# Editing a minibinder against a Fido domain-containing protein from Synergistales

Target sequence: MPLPSIEWLCEDEIWEAISSLKEQYENDPICIINFNPIGYILKLEDISYFFEDNILLLASVIIRSIIQGHPLQDGNKRLGMFLGTYFLEKNGILITATDEAFFETAMEMACGNMRVEQLYCWLQTVCSTEE

Starting binder sequence: MTDEELLEQVRAVRAGMKENKAREARARGEGEIEAVAERNDELAIAFLRVYDQLFDRYGPEEVSDILIREEEAIFAQ

A model of the two together, with the target as the first chain:
């Protein structure tokens, strides 16, 4: 069977996610201070050979790049969680963990207590296909 | 670990992925399919460990440029 095409994140989806966070958290300074992690996410298709259609691997890199790459002054954990969840759902994968469990995982990553391979292993335990 | 050693690991992981893709195409029965899947997970973890070191050393923009160059070098062969 042929492998399914990956539904990549596009620039507009990232900007809409940031806008949504700004509206939801009006008192937080949610603004871009470093475009580089966002630029990296937009380039993932160009290095897709290293991911081999592994959607969870891609989601791990997306989440890590935002949370630890710090594109925003504030809201990086929320942005990483949102974009990771959105990317997974675009590709037919649902996170079955509670929002609290996901946020605590994001906190562990932000604090440097979780490496990207541990995030990948965690996603394997909390993700399921819609099929 | 030197930058050269890191890049050798990137190439080794990529080579392993290519080999495992060929195994996947040839896989017969559940045992071989499971072995391919297990190897895919091993390679994904190996890639993430190398990626993690590249990210720490160079940051996200430079990492993508490095990985693009390595993939292009593979195609030039």
């Amino acid at each position: 069977m042929p492998l399914p095409s990956i539904e990549w994140l596009c620039e507009d989806e990232i900007w809409e996610a940031i806008s949504s966070l700004k509206e939801q958290y009006e008192n937080d300074p949610i603004c871009i201070i470093n475009f580089n992690p966002i630029g990296y996410i937009l380039k993932l298709e160009d290095i897709s050979y290293f991911f081999e259609d592994n959607i969870l691997l891609l989601a791990s890199v997306i989440i890590r790049s935002i949370i630890q790459g710090h594109p925003l002054q504030d809201g990086n954990k929320r942005l990483g969680m949102f974009l990771g969840t959105y990317f997974l759902e675009k590709n037919g994968i649902l996170i079955t963990a509670t929002d609290e469990a996901f946020f605590e995982t994001a906190m562990e990553m932000a604090c440097g207590n979780m490496r990207v391979e541990q995030l990948y292993c965690w996603l394997q335990t909390v993700c399921s296909t819609e099929e | 670990m030197t930058d050269e050693e890191l890049l050798e690991q990137v190439r080794a992981v990529r080579a392993g992925m290519k080999e495992n893709k060929a195994r996947e195409a040839r896989a017969r029965g559940e045992g071989e399919i499971e072995a391919v899947a297990e190897r895919n997970d091993e390679l994904a973890i190996a890639f993430l460990r190398v990626y993690d070191q590249l990210f720490d050393r160079y940051g996200p923009e430079e990492v993508s440029d490095i990985l693009i160059r390595e993939e292009e070098a593979i195609f030039a062969q």

Nothing here was measured in a lab: all structures and effects on binding were predicted by a model.

## Round 1: I45->L/E61->D

Binder I45, in helix 2, rested against target Y120, while E61, in helix 3, touched and hydrogen-bonded to target N36. Compared with the starting design, the first incumbent, the variant's predicted binding was equivalent. L45 and D61 kept those contacts, probably because both edits preserved side-chain character, although binder F55 lost touch with target G69.

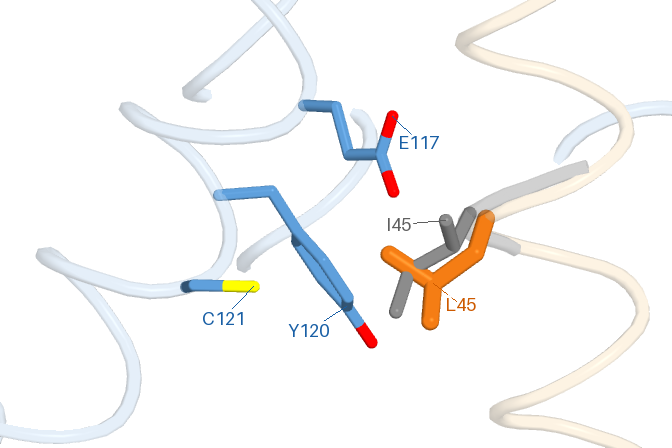
I45->L near target E117, Y120 and C121, with the old side chain gray, the new one orange and target residues blue. These views use one predicted model apiece and draw its polar contacts as dashes; the text counts only contacts that most of the models share.

## Round 2: M17->W

M17, in binder helix 1, lay against target F50. The edit was predicted to be affinity-neutral. Tryptophan kept that contact, hydrogen-bonded to the F50 backbone and reached target E52, while binder R49 stopped packing against target E117. These gains and losses may have cancelled out.

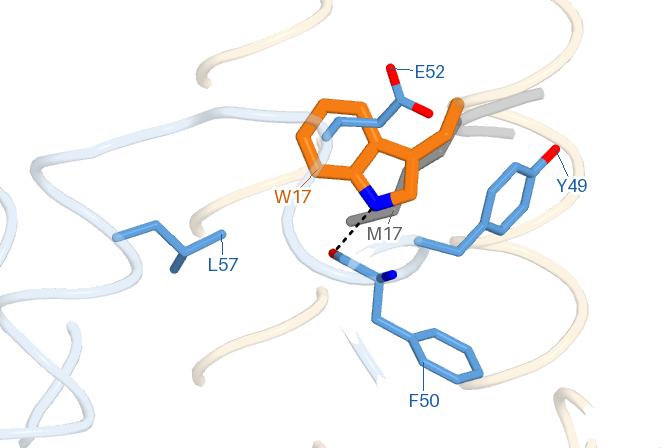
M17->W beside target Y49, F50, E52 and L57.

## Round 3: I45->L

This time I45, the binder's neighbor to target Y120, changed alone. Relative to the incumbent, the edit left the modelled association about the same. Leucine met the same tyrosine, suggesting that either branching pattern could cover the ring.

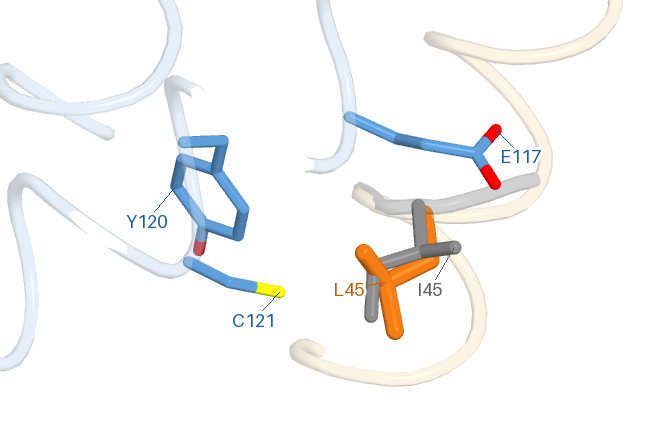
I45->L with target E117, Y120 and C121.

## Round 4: F75->I

F75, near the end of binder helix 3, had no consistent target partner. The prediction showed no real change from the incumbent. Isoleucine reached target Y49, but that contact apparently added little.

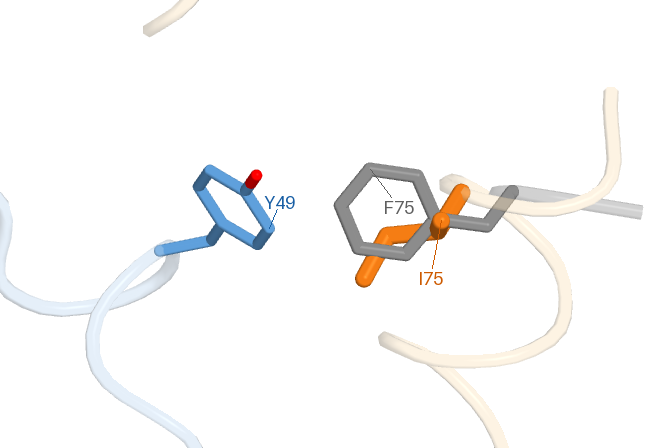
F75->I next to target Y49.

## Round 5: Y51->D

Binder Y51, in helix 2, sat against target Y40, V61 and R64 and hydrogen-bonded to S65. Swapped into the incumbent, aspartate greatly boosted predicted binding, and the edit was carried forward.

D51 formed a hydrogen bond with target Y40 and a salt bridge with target R64. A compact carboxylate probably suited that hydroxyl and positive charge better than a bulky ring had. Binder D56 gave up its own bridge to R64. Elsewhere, binder I45 reached target E117, and binder E71 gained contact with target I47 and a hydrogen bond to the target Y49 backbone.

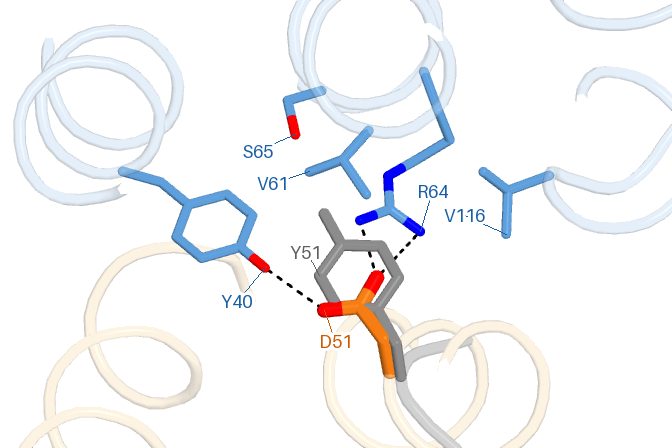
Y51->D among target Y40, V61, R64, S65 and V116.

## Round 6: L48->D/L67->F

Binder L48, in helix 2, nestled among target L57, V116, E117 and Y120, while L67, in helix 3, touched target I47 and F50. Against the incumbent, predicted binding was far worse. The binder could not be placed reliably, leaving the new contacts unknown. Burying an acid near target E117 was a plausible cause, but this round could not separate the two edits.

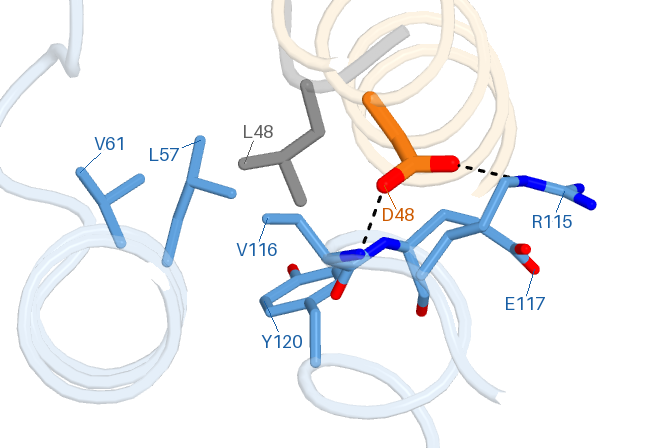
L48->D with target L57, V116, E117 and Y120.

## Round 7: L48->F

Phenylalanine replaced the same binder leucine between target L57, V116, E117 and Y120. The computed effect was strongly affinity-reducing. No trustworthy arrangement of the complex emerged. Being hydrophobic was apparently not enough, and the rigid ring may have been too large for the site.

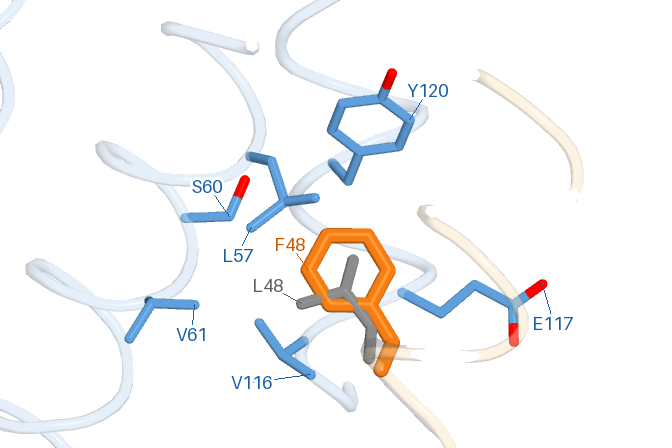
L48->F amid target L57, S60, V61, V116, E117 and Y120.

## Round 8: L48->M

Methionine was next in place of binder L48, against the same target patch. Relative to the incumbent, it weakened the predicted association. M48 kept leucine's partners, but binder D41 lost its hydrogen bonds to target Y120 and Q124, and binder A44 lost target L57. A flexible nonpolar chain probably fitted more easily than a ring, yet its extra length may have disturbed the seating of helix 2.

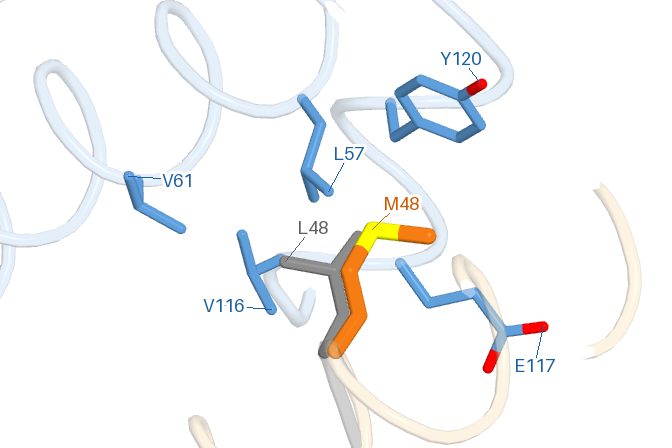
L48->M with target L57, V61, V116, E117 and Y120.

## Round 9: P60->L

P60, early in binder helix 3, touched target N36, P37 and Y40. In the model, the edit brought essentially no change from the incumbent. Leucine traded target N36 for S65, which binder F55 stopped touching, so the packing seemed merely redistributed.

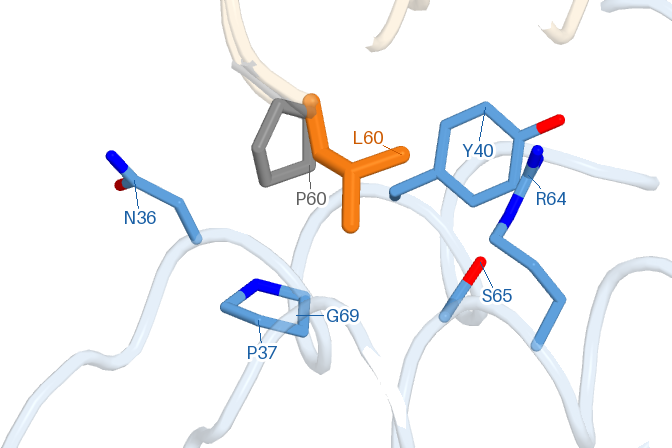
P60->L near target N36, P37, Y40 and S65.

## Round 10: F47->L

Binder F47, in helix 2, leaned on target F50 and F51. Placed in the incumbent, leucine impaired predicted binding. It still met both rings, but binder A44 lost target L57, and binder E71 lost target I47 and its bond to the Y49 backbone. Binder D52 also came near the like-charged target E117. The smaller side chain may have filled this aromatic patch less well, letting the binder shift.

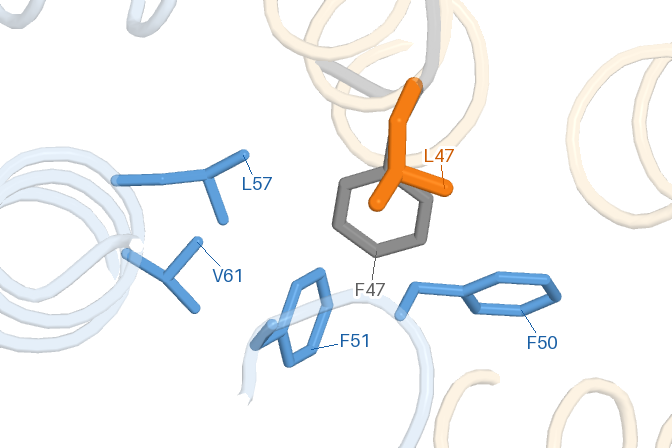
F47->L beside target F50, F51, L57 and V61.

## Round 11: L48->K

This edit put a positive charge where binder L48 contacted target L57, V116, E117 and Y120. Set against the incumbent, the variant's modelled binding was far worse, and its placement was too uncertain to assign contacts. Any attraction to target E117 presumably failed to repay the cost of burying a charge.

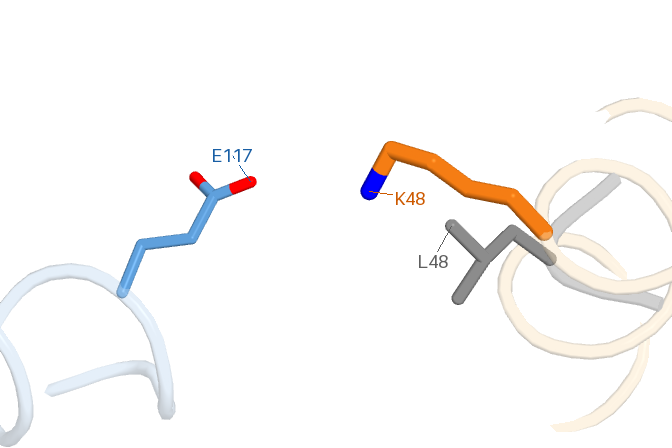
L48->K and target E117, with the old binder superimposed on the new pose.

## Round 12: S64->A

S64, in binder helix 3, was tucked against target Y40 and K43. The edit was predicted to be affinity-enhancing and joined D51 in the incumbent.

Alanine kept both partners. Binder E61 gained packing against target G39 and K43 and a salt bridge to K43, while binder E71 lost its bond to the target Y49 backbone. Alanine favors helices and has no hydroxyl to strip of water, which may have helped this stretch settle against the target.

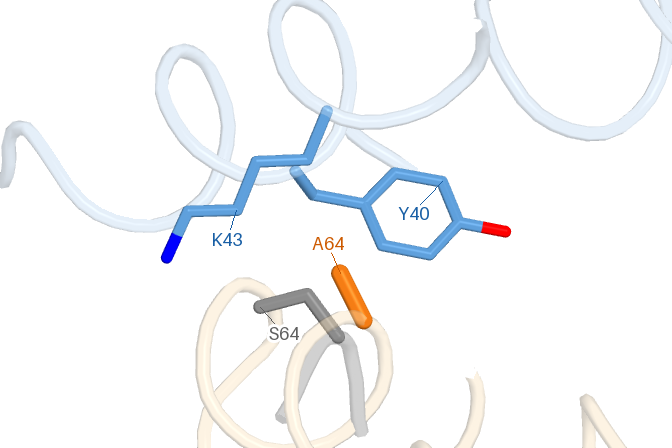
S64->A against target Y40 and K43.

## Round 13: K21->N

K21, in binder helix 1, only grazed target E52. Relative to the incumbent, asparagine did not appreciably alter the computed association. It hydrogen-bonded to E52, but such a bond may have done little more than replace one to water.

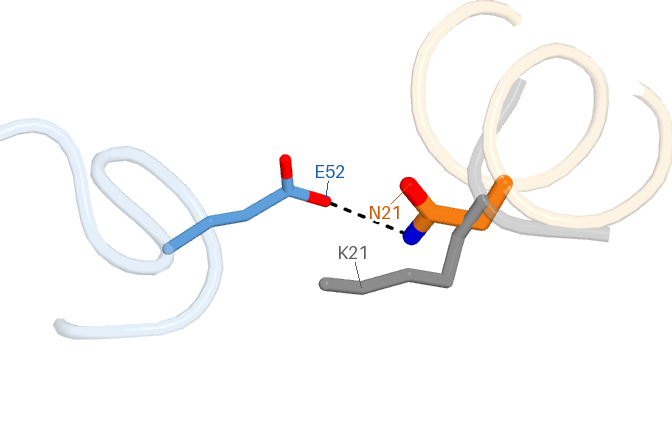
K21->N near target E52.

## Round 14: E71->K/F75->Y

In binder helix 3, E71 rested on target Y49 and F75 just brushed it. The pair was predicted to leave binding level with the incumbent. K71 touched target D46 and Y49 and hydrogen-bonded to the D46 backbone, while Y75 stayed marginal.

Binder K21 gained a salt bridge to target D53 and binder F47 reached target L57, but binder A44 and L67 lost target L57 and F50, respectively. The exchanges seemed to balance.

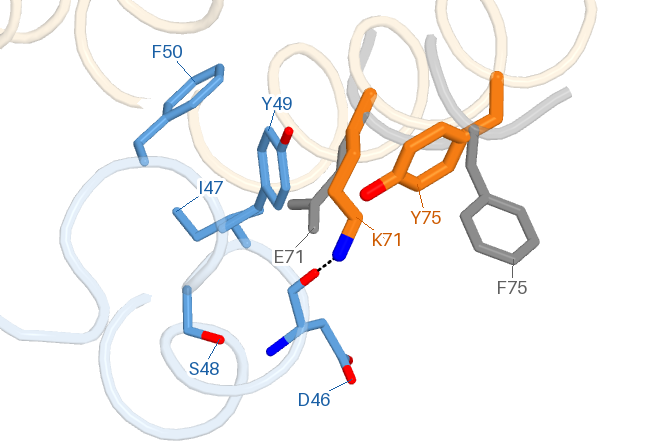
E71->K/F75->Y along target D46, I47, S48, Y49 and F50.

## Round 15: I68->F

Binder I68, in helix 3, lay across target D46 and I47. Swapped into the incumbent, phenylalanine made little difference to predicted binding. It kept the same partners, suggesting that the site had room for a ring but offered nothing extra for it.

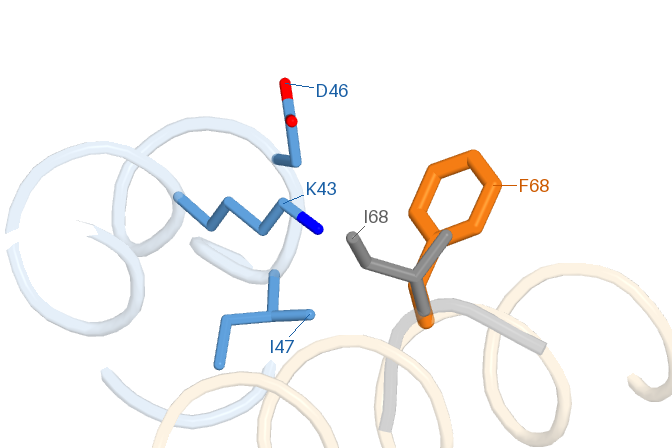
I68->F with target K43, D46 and I47.

## Round 16: R14->K

R14, in binder helix 1, ran alongside target Y49 and F50. The variant's computed binding was judged equivalent to the incumbent's. Lysine kept both contacts and added a backbone hydrogen bond to Y49. Either long, positive side chain could probably cover these rings similarly.

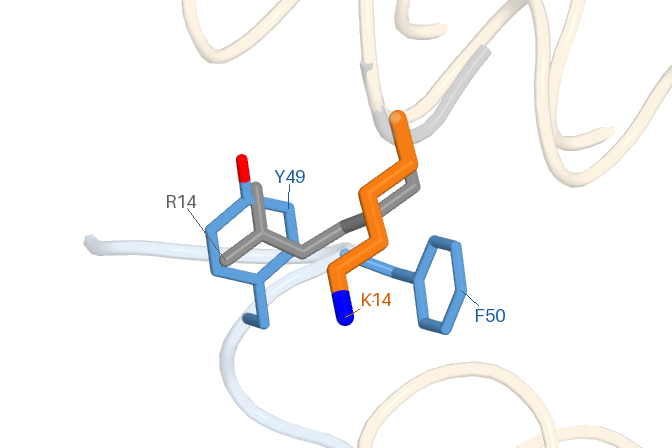
R14->K beside target Y49 and F50.

## Round 17: E61->G

Binder E61 now touched target N36, G39 and K43 and formed a salt bridge with the lysine. Removing its side chain was modelled as affinity-neutral. Glycine only skimmed target N36, and binder F55 and A64 lost target Q68 and Y40, respectively. The contacts did not explain why these losses were tolerated.

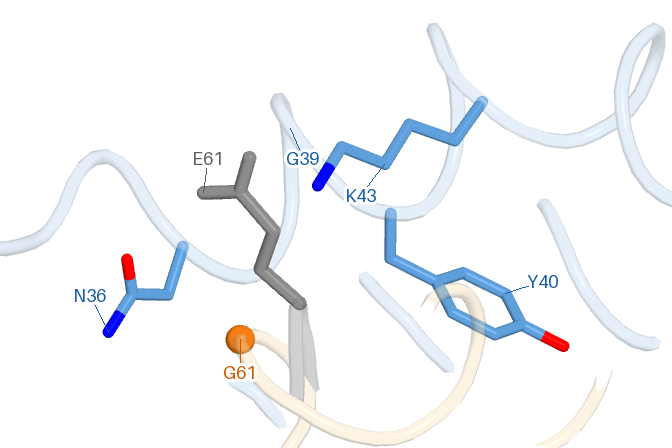
E61->G near target N36, G39, Y40 and K43.

## Round 18: E61->H

Histidine replaced the same binder glutamate, which bridged to target K43 and touched N36 and G39. Relative to the incumbent, it weakened the expected association. H61 contacted target N36 and hydrogen-bonded to K43. Glycine had also lacked the salt bridge, so the likelier problem was fitting a ring here.

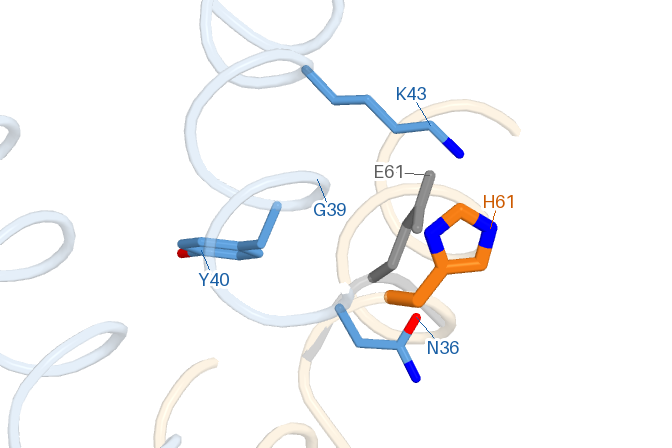
E61->H among target N36, G39, Y40 and K43.

## Round 19: R14->F/F75->L

Binder R14 contacted target Y49 and F50 from helix 1, while F75 scarcely reached Y49 from helix 3. The pair was a predicted improvement on the incumbent, and both edits were kept.

F14 settled against target F50, and L75 against target Y49. Binder M17, K18 and K21 gained target F51, F50 and Y49, respectively. Meanwhile, binder V10 and F47 lost target F50, and binder A44 lost target L57. Better nonpolar packing around the aromatic loop was a plausible reason, though neither edit was tested alone.

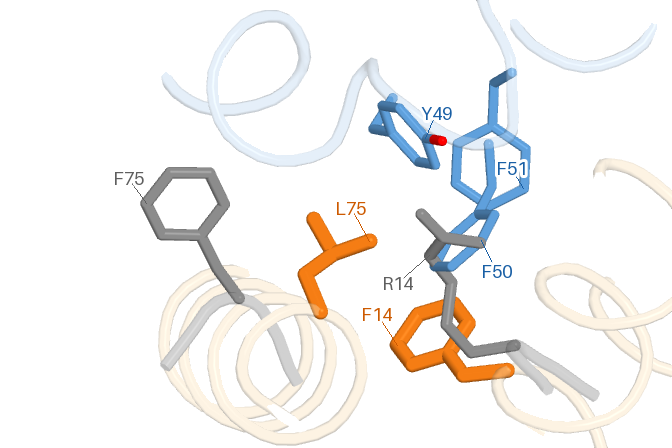
R14->F/F75->L around target Y49, F50 and F51.

## The resulting design: R14->F/Y51->D/S64->A/F75->L

This was the best design overall, with far better predicted binding than the start and a confidently modelled interface.

Final binder sequence: MTDEELLEQVRAVFAGMKENKAREARARGEGEIEAVAERNDELAIAFLRVDDQLFDRYGPEEVADILIREEEAILAQ

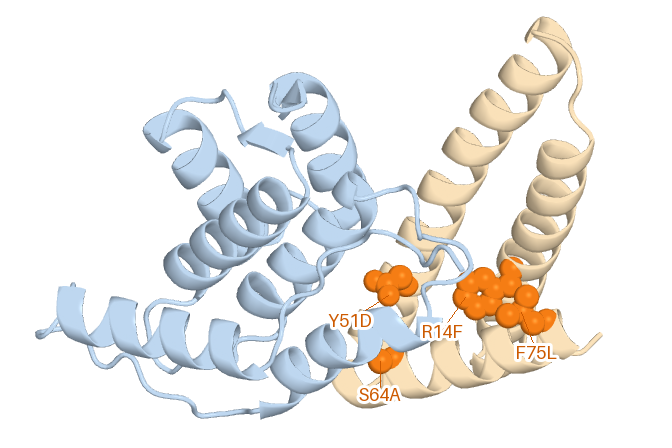
The whole final complex, with the target pale blue, the binder pale orange and side chains that differ from the start as orange spheres.

## What this target wanted from a binder

In binder helix 2, the predictions favored leucine at 48, fitted among target L57, V116, E117 and Y120. They also favored phenylalanine over leucine at 47, and aspartate at 51 to engage target Y40 and R64, the one large gain.

On either side, they favored a small nonpolar alanine at binder position 64, against target Y40 and K43, and the combination of binder F14 and L75 on the target's aromatic loop. The individual edits at binder positions 17, 21, 45, 60 and 68 barely moved predicted binding, even when they added hydrogen bonds.

Above all, the predictions argued against a charge or an aromatic ring at binder position 48. Methionine at 48, leucine at 47 and histidine at 61 carried smaller but clear predicted costs.